Q: The target is the RRM domain of human RNA-binding protein 47: CRLFIGGIPKMKKREEILEEIAKVTEGVLDVIVYASAADKMKNRGFAFVEYESHRAAAMARRKLMPGRIQLWGHQIAVDWAEP

The starting nanobody, numbered sequentially along its chain, is: QVQLVESGGGLVQAGGSLRLSCAASGLTISDANNAWFRRAPGKEREFVAAIDDDGGGTYYADSVKGRFTISRDHAKNTVSLQMNSLRPEDTAVYYCAAIKSTYLPETGEETYDTYWGQGTRVTVSA

Structure prediction before any mutation:
Amino acid sequence: CRLFIGGIPKMKKREEILEEIAKVTEGVLDVIVYASAADKMKNRGFAFVEYESHRAAAMARRKLMPGRIQLWGHQIAVDWAEP
Amino acid sequence: QVQLVESGGGLVQAGGSLRLSCAASGLTISDANNAWFRRAPGKEREFVAAIDDDGGGTYYADSVKGRFTISRDHAKNTVSLQMNSLRPEDTAVYYCAAIKSTYLPETGEETYDTYWGQGTRVTVSA
């Protein structure tokens, strides 16, 4: 069960992204982050988050929806990647 | 004002092809991460494909990998989704999104705005 998360500041590392998502959602297993081709210390502005169950991912998606909470000072884009 | 307009939807038989287009105004399409999402009848919206702002890397949902191709045309300021070998389960309203960063000089931090189109309907008949 996987969510798409967009709007991630490009200087954030995988561990930082995982930590922030885990503070506000439950059941996070992993975060899939793609490194920038131009600068391997940067991400590409989005990631996928693995959750332990469909229920965990569904609850997380509702919590992260635009208009609910902000991460890194703005609303993030969130949607199902693998329901 | 930023606007994204999808086009190219329609009715097609299974095994057929369609090409969706997303025209942007008020922003340069290559300055954003661009993505296609879809909402099938009775289901939640889901990720389909993305093309990044880091040199055009492409990403696909497993269900469409090998059948769909996302591309960008800078001269036309459009993002396209070529959909081949269509299946009835590909029936959905398809949405274009642009996820654009903005640098905040007061804090020195990146922030993002996400823009969505109104959607274009694709129906794949058996």
């Amino acid at each position: 069960c996987r969510l798409f998360i967009g709007g991630i500041p490009k200087m954030k590392k995988r561990e930082e992204i995982l930590e922030e998502i885990a503070k506000v959602t439950e059941g996070v297993l992993d975060v899939i982050v793609y490194a920038s081709a131009a600068d391997k210390m940067k991400n590409r502005g989005f990631a996928f988050v693995e959750y332990e169950s469909h229920r965990a991912a569904a609850m997380a998606r509702r919590k992260l929806m635009p208009g609910r909470i902000q991460l890194w000072g703005h609303q993030i884009a969130v949607d199902w990647a693998e329901p | 004002q930023v606007q994204l307009v999808e086009s190219g939807g329609g009715l097609v038989q299974a095994g057929g092809s369609l090409r969706l287009s997303c025209a942007a105004s008020g922003l340069t399409i290559s300055d954003a991460n661009n993505a296609w999402f879809r909402r099938a009848p009775g289901k939640e919206r889901e990720f389909v494909a993305a093309i990044d702002d880091d040199g055009g890397g492409t990403y696909y949902a497993d269900s469409v990998k090998g059948r769909f191709t996302i591309s960008r045309d800078h001269a036309k300021n459009t993002v396209s989704l070529q959909m081949n070998s269509l299946r009835p389960e590909d029936t959905a309203v398809y949405y274009c999104a642009a996820i654009k960063s903005t640098y905040l000089p007061e804090t020195g931090e990146e922030t993002y705005d996400t823009y969505w189109g109104q959607g274009t309907r694709v129906t794949v008949s058996a």

A: The structures and binding effects here are computed, not measured, and may be mistaken.

Q: Do the binder replacements G55A and Y59H raise, lower or preserve binding?

A: They raise predicted binding, and this mutant becomes the working design. In CDR2, histidine 59 keeps tyrosine's contacts with target Y34 and F46, gives up a hydrogen bond to target R44 and reaches target F48. Binder A55 only grazes target A37, while the backbone of binder G57 now bonds to R44. The smaller ring may suit this aromatic patch, though either replacement could be responsible.

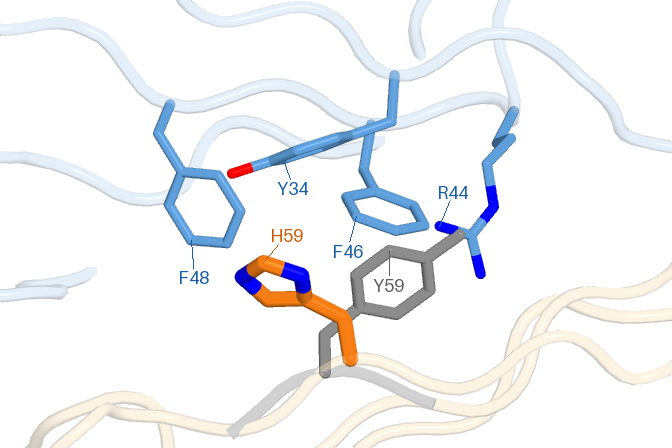
Y59H beside target Y34, R44, F46 and F48, with the old side chain gray, the new one orange and target residues blue. These views use one predicted model apiece and draw its polar contacts as dashes; only those that persist from model to model count as bonds in the text.

Q: Would D53A with Y112G give me a better binder than I have now?

A: No, a far worse one is predicted. Alanine 53 in CDR2 loses the salt bridge to target K10. In CDR3, Y112 lies against target G7, I8 and H74, whereas glycine offers just a backbone hydrogen bond to G7. Both losses plausibly matter.

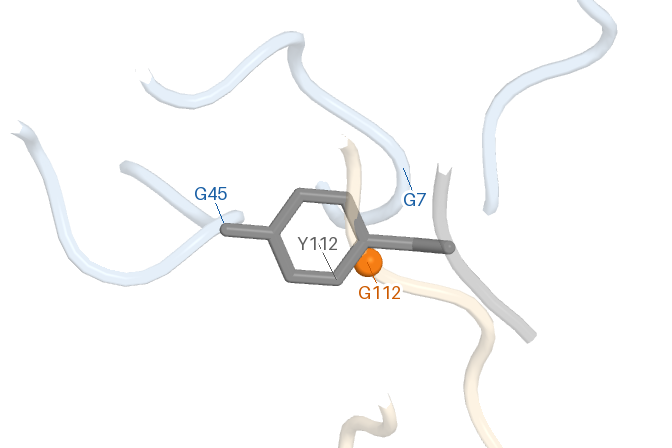
Y112G near target G7 and G45, with the old binder laid onto the new pose.

Q: Is it fair to say that D54F with Y112N outperforms the working design?

A: No, it is predicted to underperform badly. Phenylalanine cannot supply the side-chain hydrogen bonding of binder D54, which engages the target's S36 to A38 loop, and asparagine lacks Y112's broad ring. The mutant cannot be placed reliably, so this reasoning rests on the old contacts.

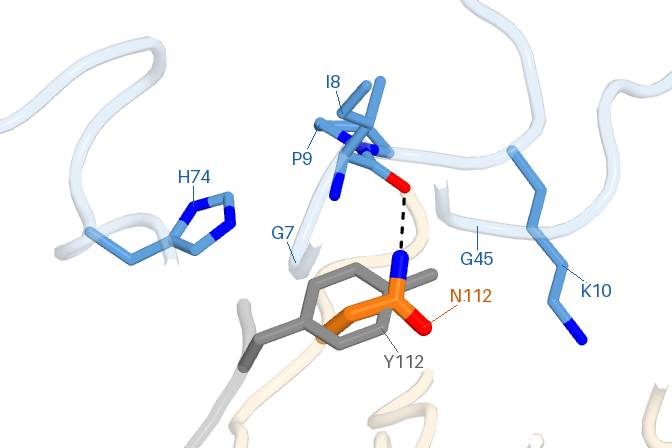
Y112N with target G7 to K10, G45 and H74.

Q: What do D54E, H59Y and E109V do to binding?

A: They lower it sharply in the prediction. Binder E54 still bonds to target S36 but not to the backbone of A37 and A38. Tyrosine 59 regains target R44 and loses F48, while binder position 109 makes no lasting contact either way. The CDR2 replacements therefore seem the likelier cause.

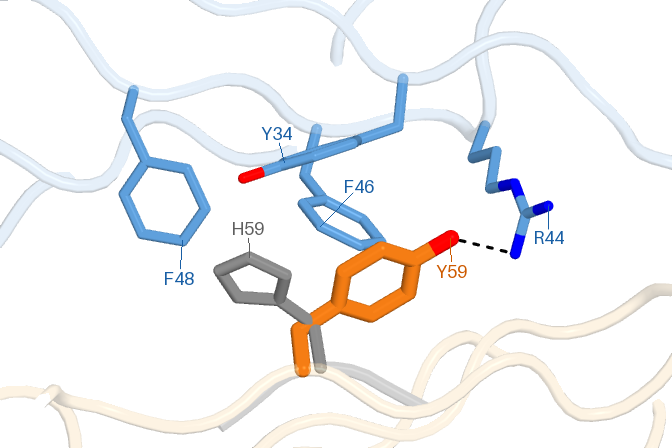
H59Y among target Y34, R44, F46 and F48.

Q: Would ordering D53W with H59W get me a better binder?

A: No, expect a much worse one. Binder D53's charge pairing with target K10 is removed, and the largest ring replaces histidine against target Y34, F46 and F48. Crowding is possible, but there is no dependable structure to show it.

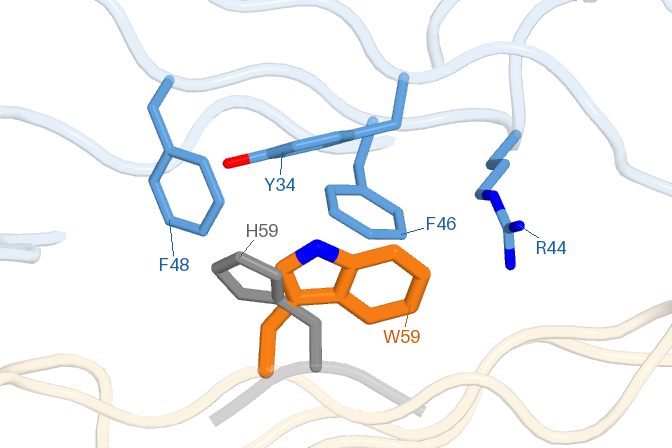
H59W with target Y34, R44, F46 and F48.

Q: Does the mutant with T58S and Y112R outperform the working design?

A: No, its predicted binding falls far short, and its placement is uncertain. Binder T58 only brushes target R44, so suspicion falls on position 112, where a flexible positive side chain replaces a well-packed ring near the target's positive K10.

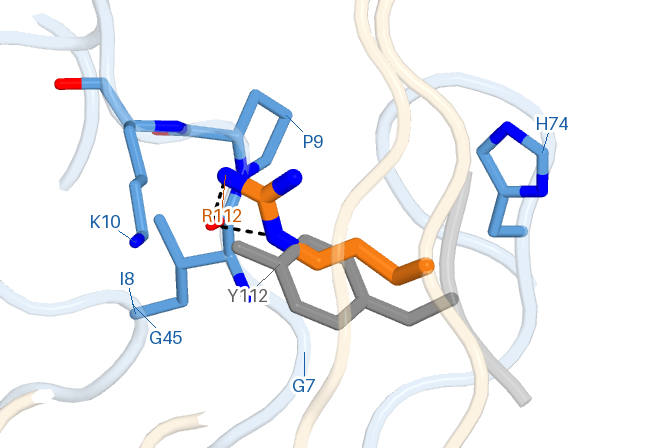
Y112R near target G7 to K10, G45 and H74.

Q: Does binding rise, fall or hold with D54F and E110Y?

A: It is predicted to fall steeply, with no trustworthy arrangement of the complex. Binder D54 hydrogen-bonds to the target's S36 loop, and E110 in CDR3 forms a salt bridge with target K10. Exchanging both acids for rings probably sacrifices those interactions while adding awkward bulk.

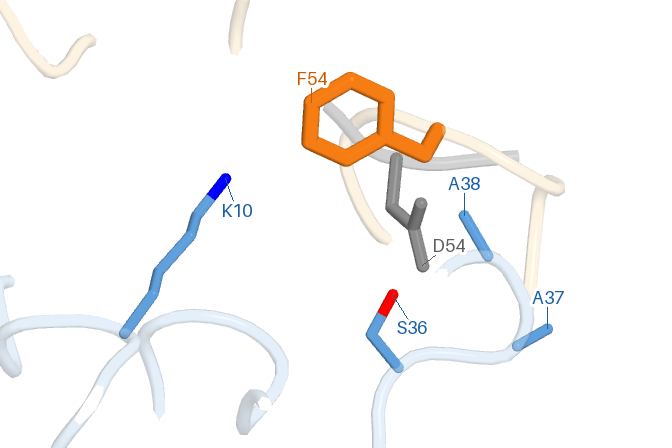
D54F beside target K10, S36, A37 and A38.

Q: Would I get a better binder from I99V and Y112D?

A: No, the prediction is far worse. In CDR3, I99 rests on target F4, G6 and A77, and valine has less reach. Aspartate 112 puts a charge where a ring was packed. Lost nonpolar surface is a reasonable guess, as the new contacts cannot be assigned.

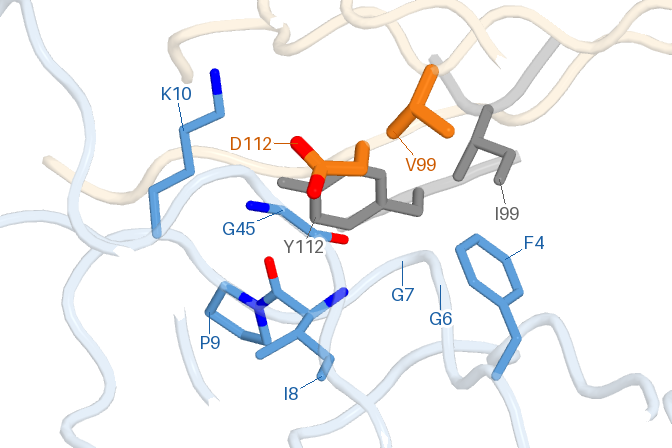
Y112D and I99V with target F4, G6 to K10 and G45.

Q: Is it true that T58E with Y112D beats the working design?

A: No, it trails by a wide predicted margin. Binder E58 finds no stable partner, and D112 touches only target G7, losing tyrosine's contacts with I8, K10 and H74. Every mutant so far without a ring at 112 fares badly, which implicates that position, although each carries another replacement.

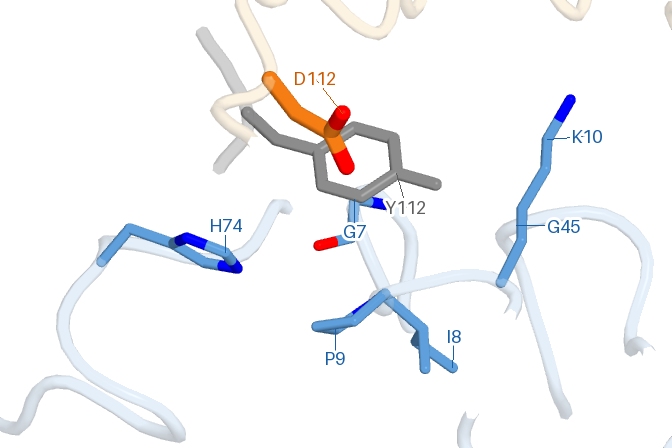
Y112D beside target G7 to K10, G45 and H74.

Q: Do N33L and D54G raise, lower or preserve binding?

A: They raise computed binding, and both join the working design. In CDR1, leucine 33 trades a hydrogen bond to the backbone of target R44 for nonpolar contact with F46. Glycine 54 gives up its bonds to the target's S36 loop, while binder D52 settles against R44. Those bonds are thus dispensable here, so the earlier trouble at 54 may reflect bulk or the accompanying replacements.

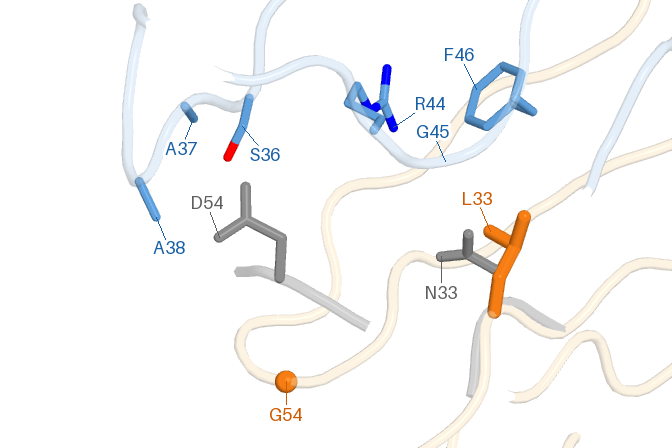
N33L and D54G with target S36 to A38 and R44 to F46.

Q: Would ordering L33N with D52T improve on the binder I have?

A: No, it is expected to bind far worse. Asparagine 33 leaves target F46 and returns to the R44 backbone. Threonine 52 in CDR2 touches target R44 and F46 but cannot keep aspartate's salt bridge to R44, which may be the greater loss.

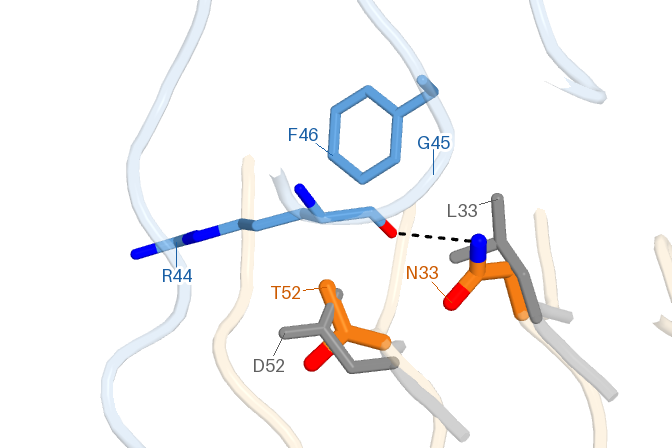
L33N and D52T near target R44, G45 and F46.

Q: Does the mutant with D52E, Y112F and T114I outperform the working design?

A: No, it is predicted to underperform. Binder E52 keeps the salt bridge to target R44 and adds hydrogen bonds to S36 and A37. Binder F112 stays packed but loses the bond to target I8's backbone, and I114 in CDR3 adds target I76. Binder I99 loses target A77, though with so many gains the contacts do not clearly explain the decline.

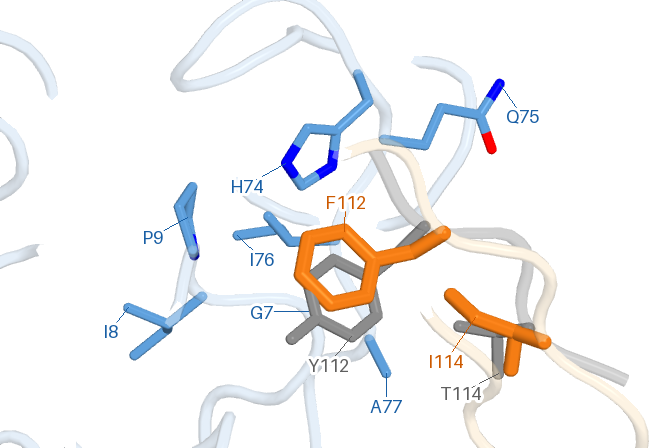
Y112F and T114I with target G7 to P9 and H74 to A77.

Q: What happens to binding with L33N and D52E?

A: It is roughly preserved in the prediction, and the working design stays. Binder N33 contacts target R44 and F46, while E52 holds R44 and reaches S36 and A37. This mutant differs from the one with L33N and D52T only at 52, so glutamate is much preferred to threonine, probably for its salt bridge.

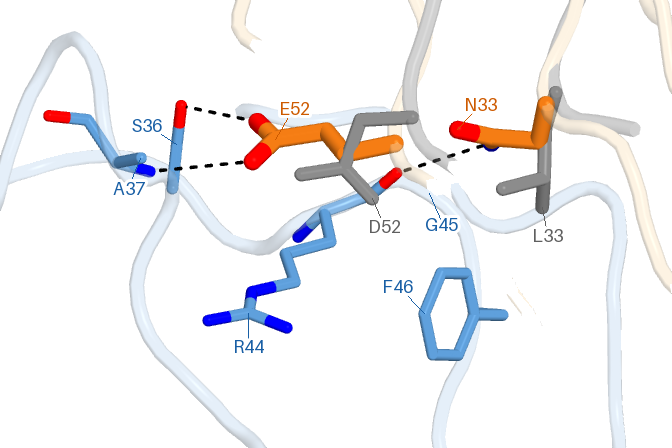
D52E and L33N beside target S36, A37 and R44 to F46.

Q: Would D52E with H59Y give me a better binder?

A: No, a far worse one, as modelled. Binder E52 again adds target S36 and A37. Tyrosine 59 keeps histidine's aromatic partners and even adds a hydrogen bond to target Y34, so the local contacts do not explain the drop. Since E52 is tolerated elsewhere, tyrosine is the likelier liability.

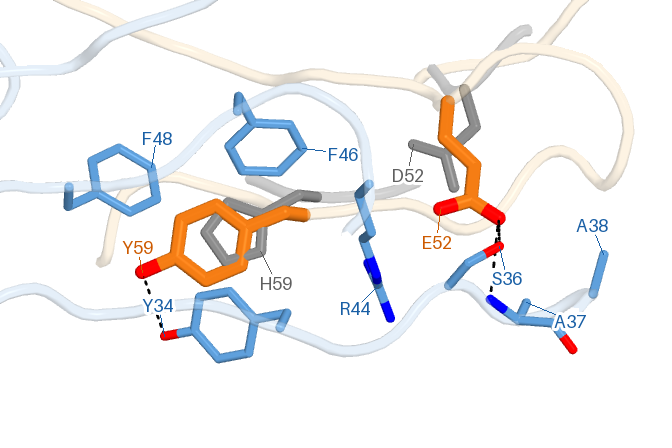
H59Y and D52E with target Y34, S36 to A38, R44, F46 and F48.

Q: Can I say that L33F with D52Y outperforms the working design?

A: No, its predicted binding is much poorer, and no reliable complex emerges. Tyrosine removes the binder's charge partner for target R44, and phenylalanine enlarges the side chain facing target F46. Two added rings may also overfill this area.

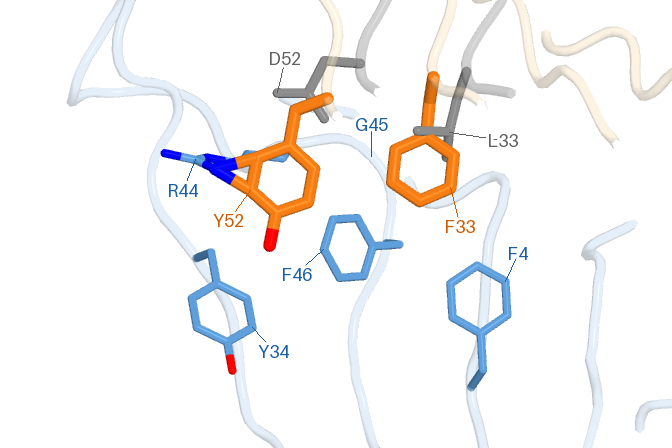
L33F and D52Y near target F4, Y34 and R44 to F46.

Q: Do D52E, I99F and Y112F raise, lower or preserve binding?

A: They raise predicted binding, and all enter the working design. Binder E52 links target R44 with S36 and A37. Binder F99 keeps target F4 and A77 but leaves G6, while F112 keeps target G7 and H74, leaves I8 and gains G6, I76 and A77. The earlier mutant with E52 and F112 has isoleucines at 99 and 114 and fares worse, so the benefit may come from pairing the two rings, from keeping T114, or both.

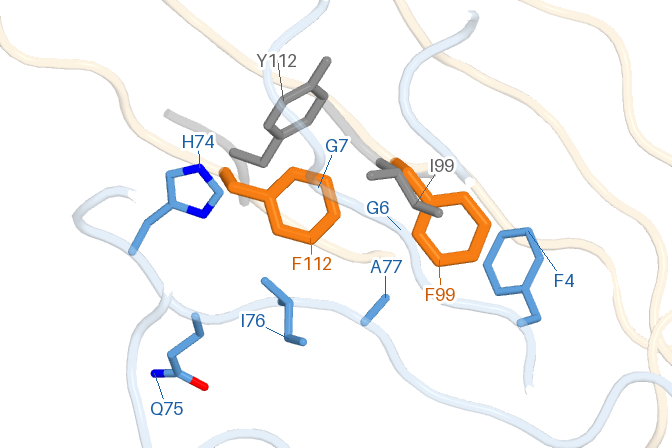
Y112F and I99F with target F4, G6, G7 and H74 to A77.

Q: Would ordering E52K, A55V and T58I get me a better binder?

A: No, a far worse one is predicted. Lysine 52 turns attraction to target R44 into likely repulsion. Valine adds bulk where binder A55 meets target A37 and A38, and isoleucine replaces T58, whose backbone bonds to R44. Charge reversal is the leading suspect, but the mutant's position is too uncertain to tell.

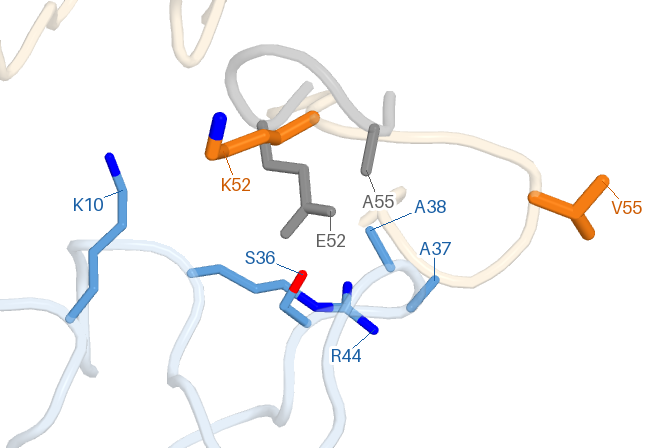
E52K and A55V beside target K10, S36 to A38 and R44.

Q: Which design comes out best overall?

A: The one carrying N33L, D52E, D54G, G55A, Y59H, I99F and Y112F. It is predicted to bind far better than the start, with a confidently modelled interface.

Its sequence is: QVQLVESGGGLVQAGGSLRLSCAASGLTISDALNAWFRRAPGKEREFVAAIEDGAGGTHYADSVKGRFTISRDHAKNTVSLQMNSLRPEDTAVYYCAAFKSTYLPETGEETFDTYWGQGTRVTVSA

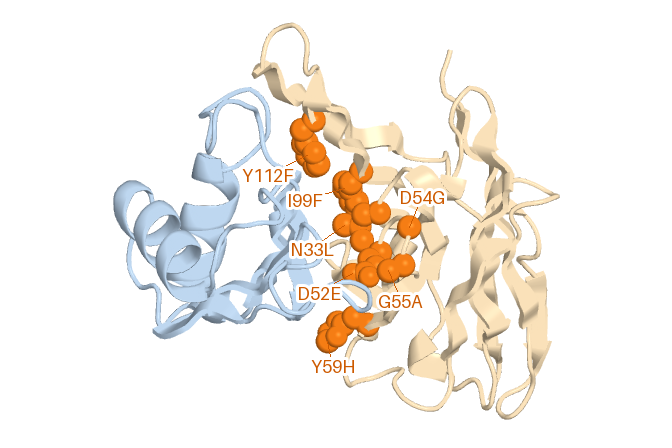
The final complex, with the target pale blue, the binder pale orange and side chains that differ from the start as orange spheres.

Q: What does this target want from a binder?

A: The predictions favor nonpolar and aromatic cover for the target's strands. Binder L33 lies on target F46, H59 on target Y34 and F48, and F99 on target F4 and A77, with F112 spanning target G6, G7, H74, I76 and A77. The binder's framework, never varied, adds F37 and F47 against target F4 and an R45 salt bridge to target D79.

At the target's loops, they favor acids at binder 52 and 53, facing target R44 and K10, and small residues at binder 54 and 55 near the target's S36 to A38 stretch.

They disfavor losing the ring at binder 112, removing or reversing the charge at 52, adding bulk at 54, and rings larger than histidine at 59. Most of these preferences are inferred from combined replacements, and extra contacts alone do not ensure better predicted binding.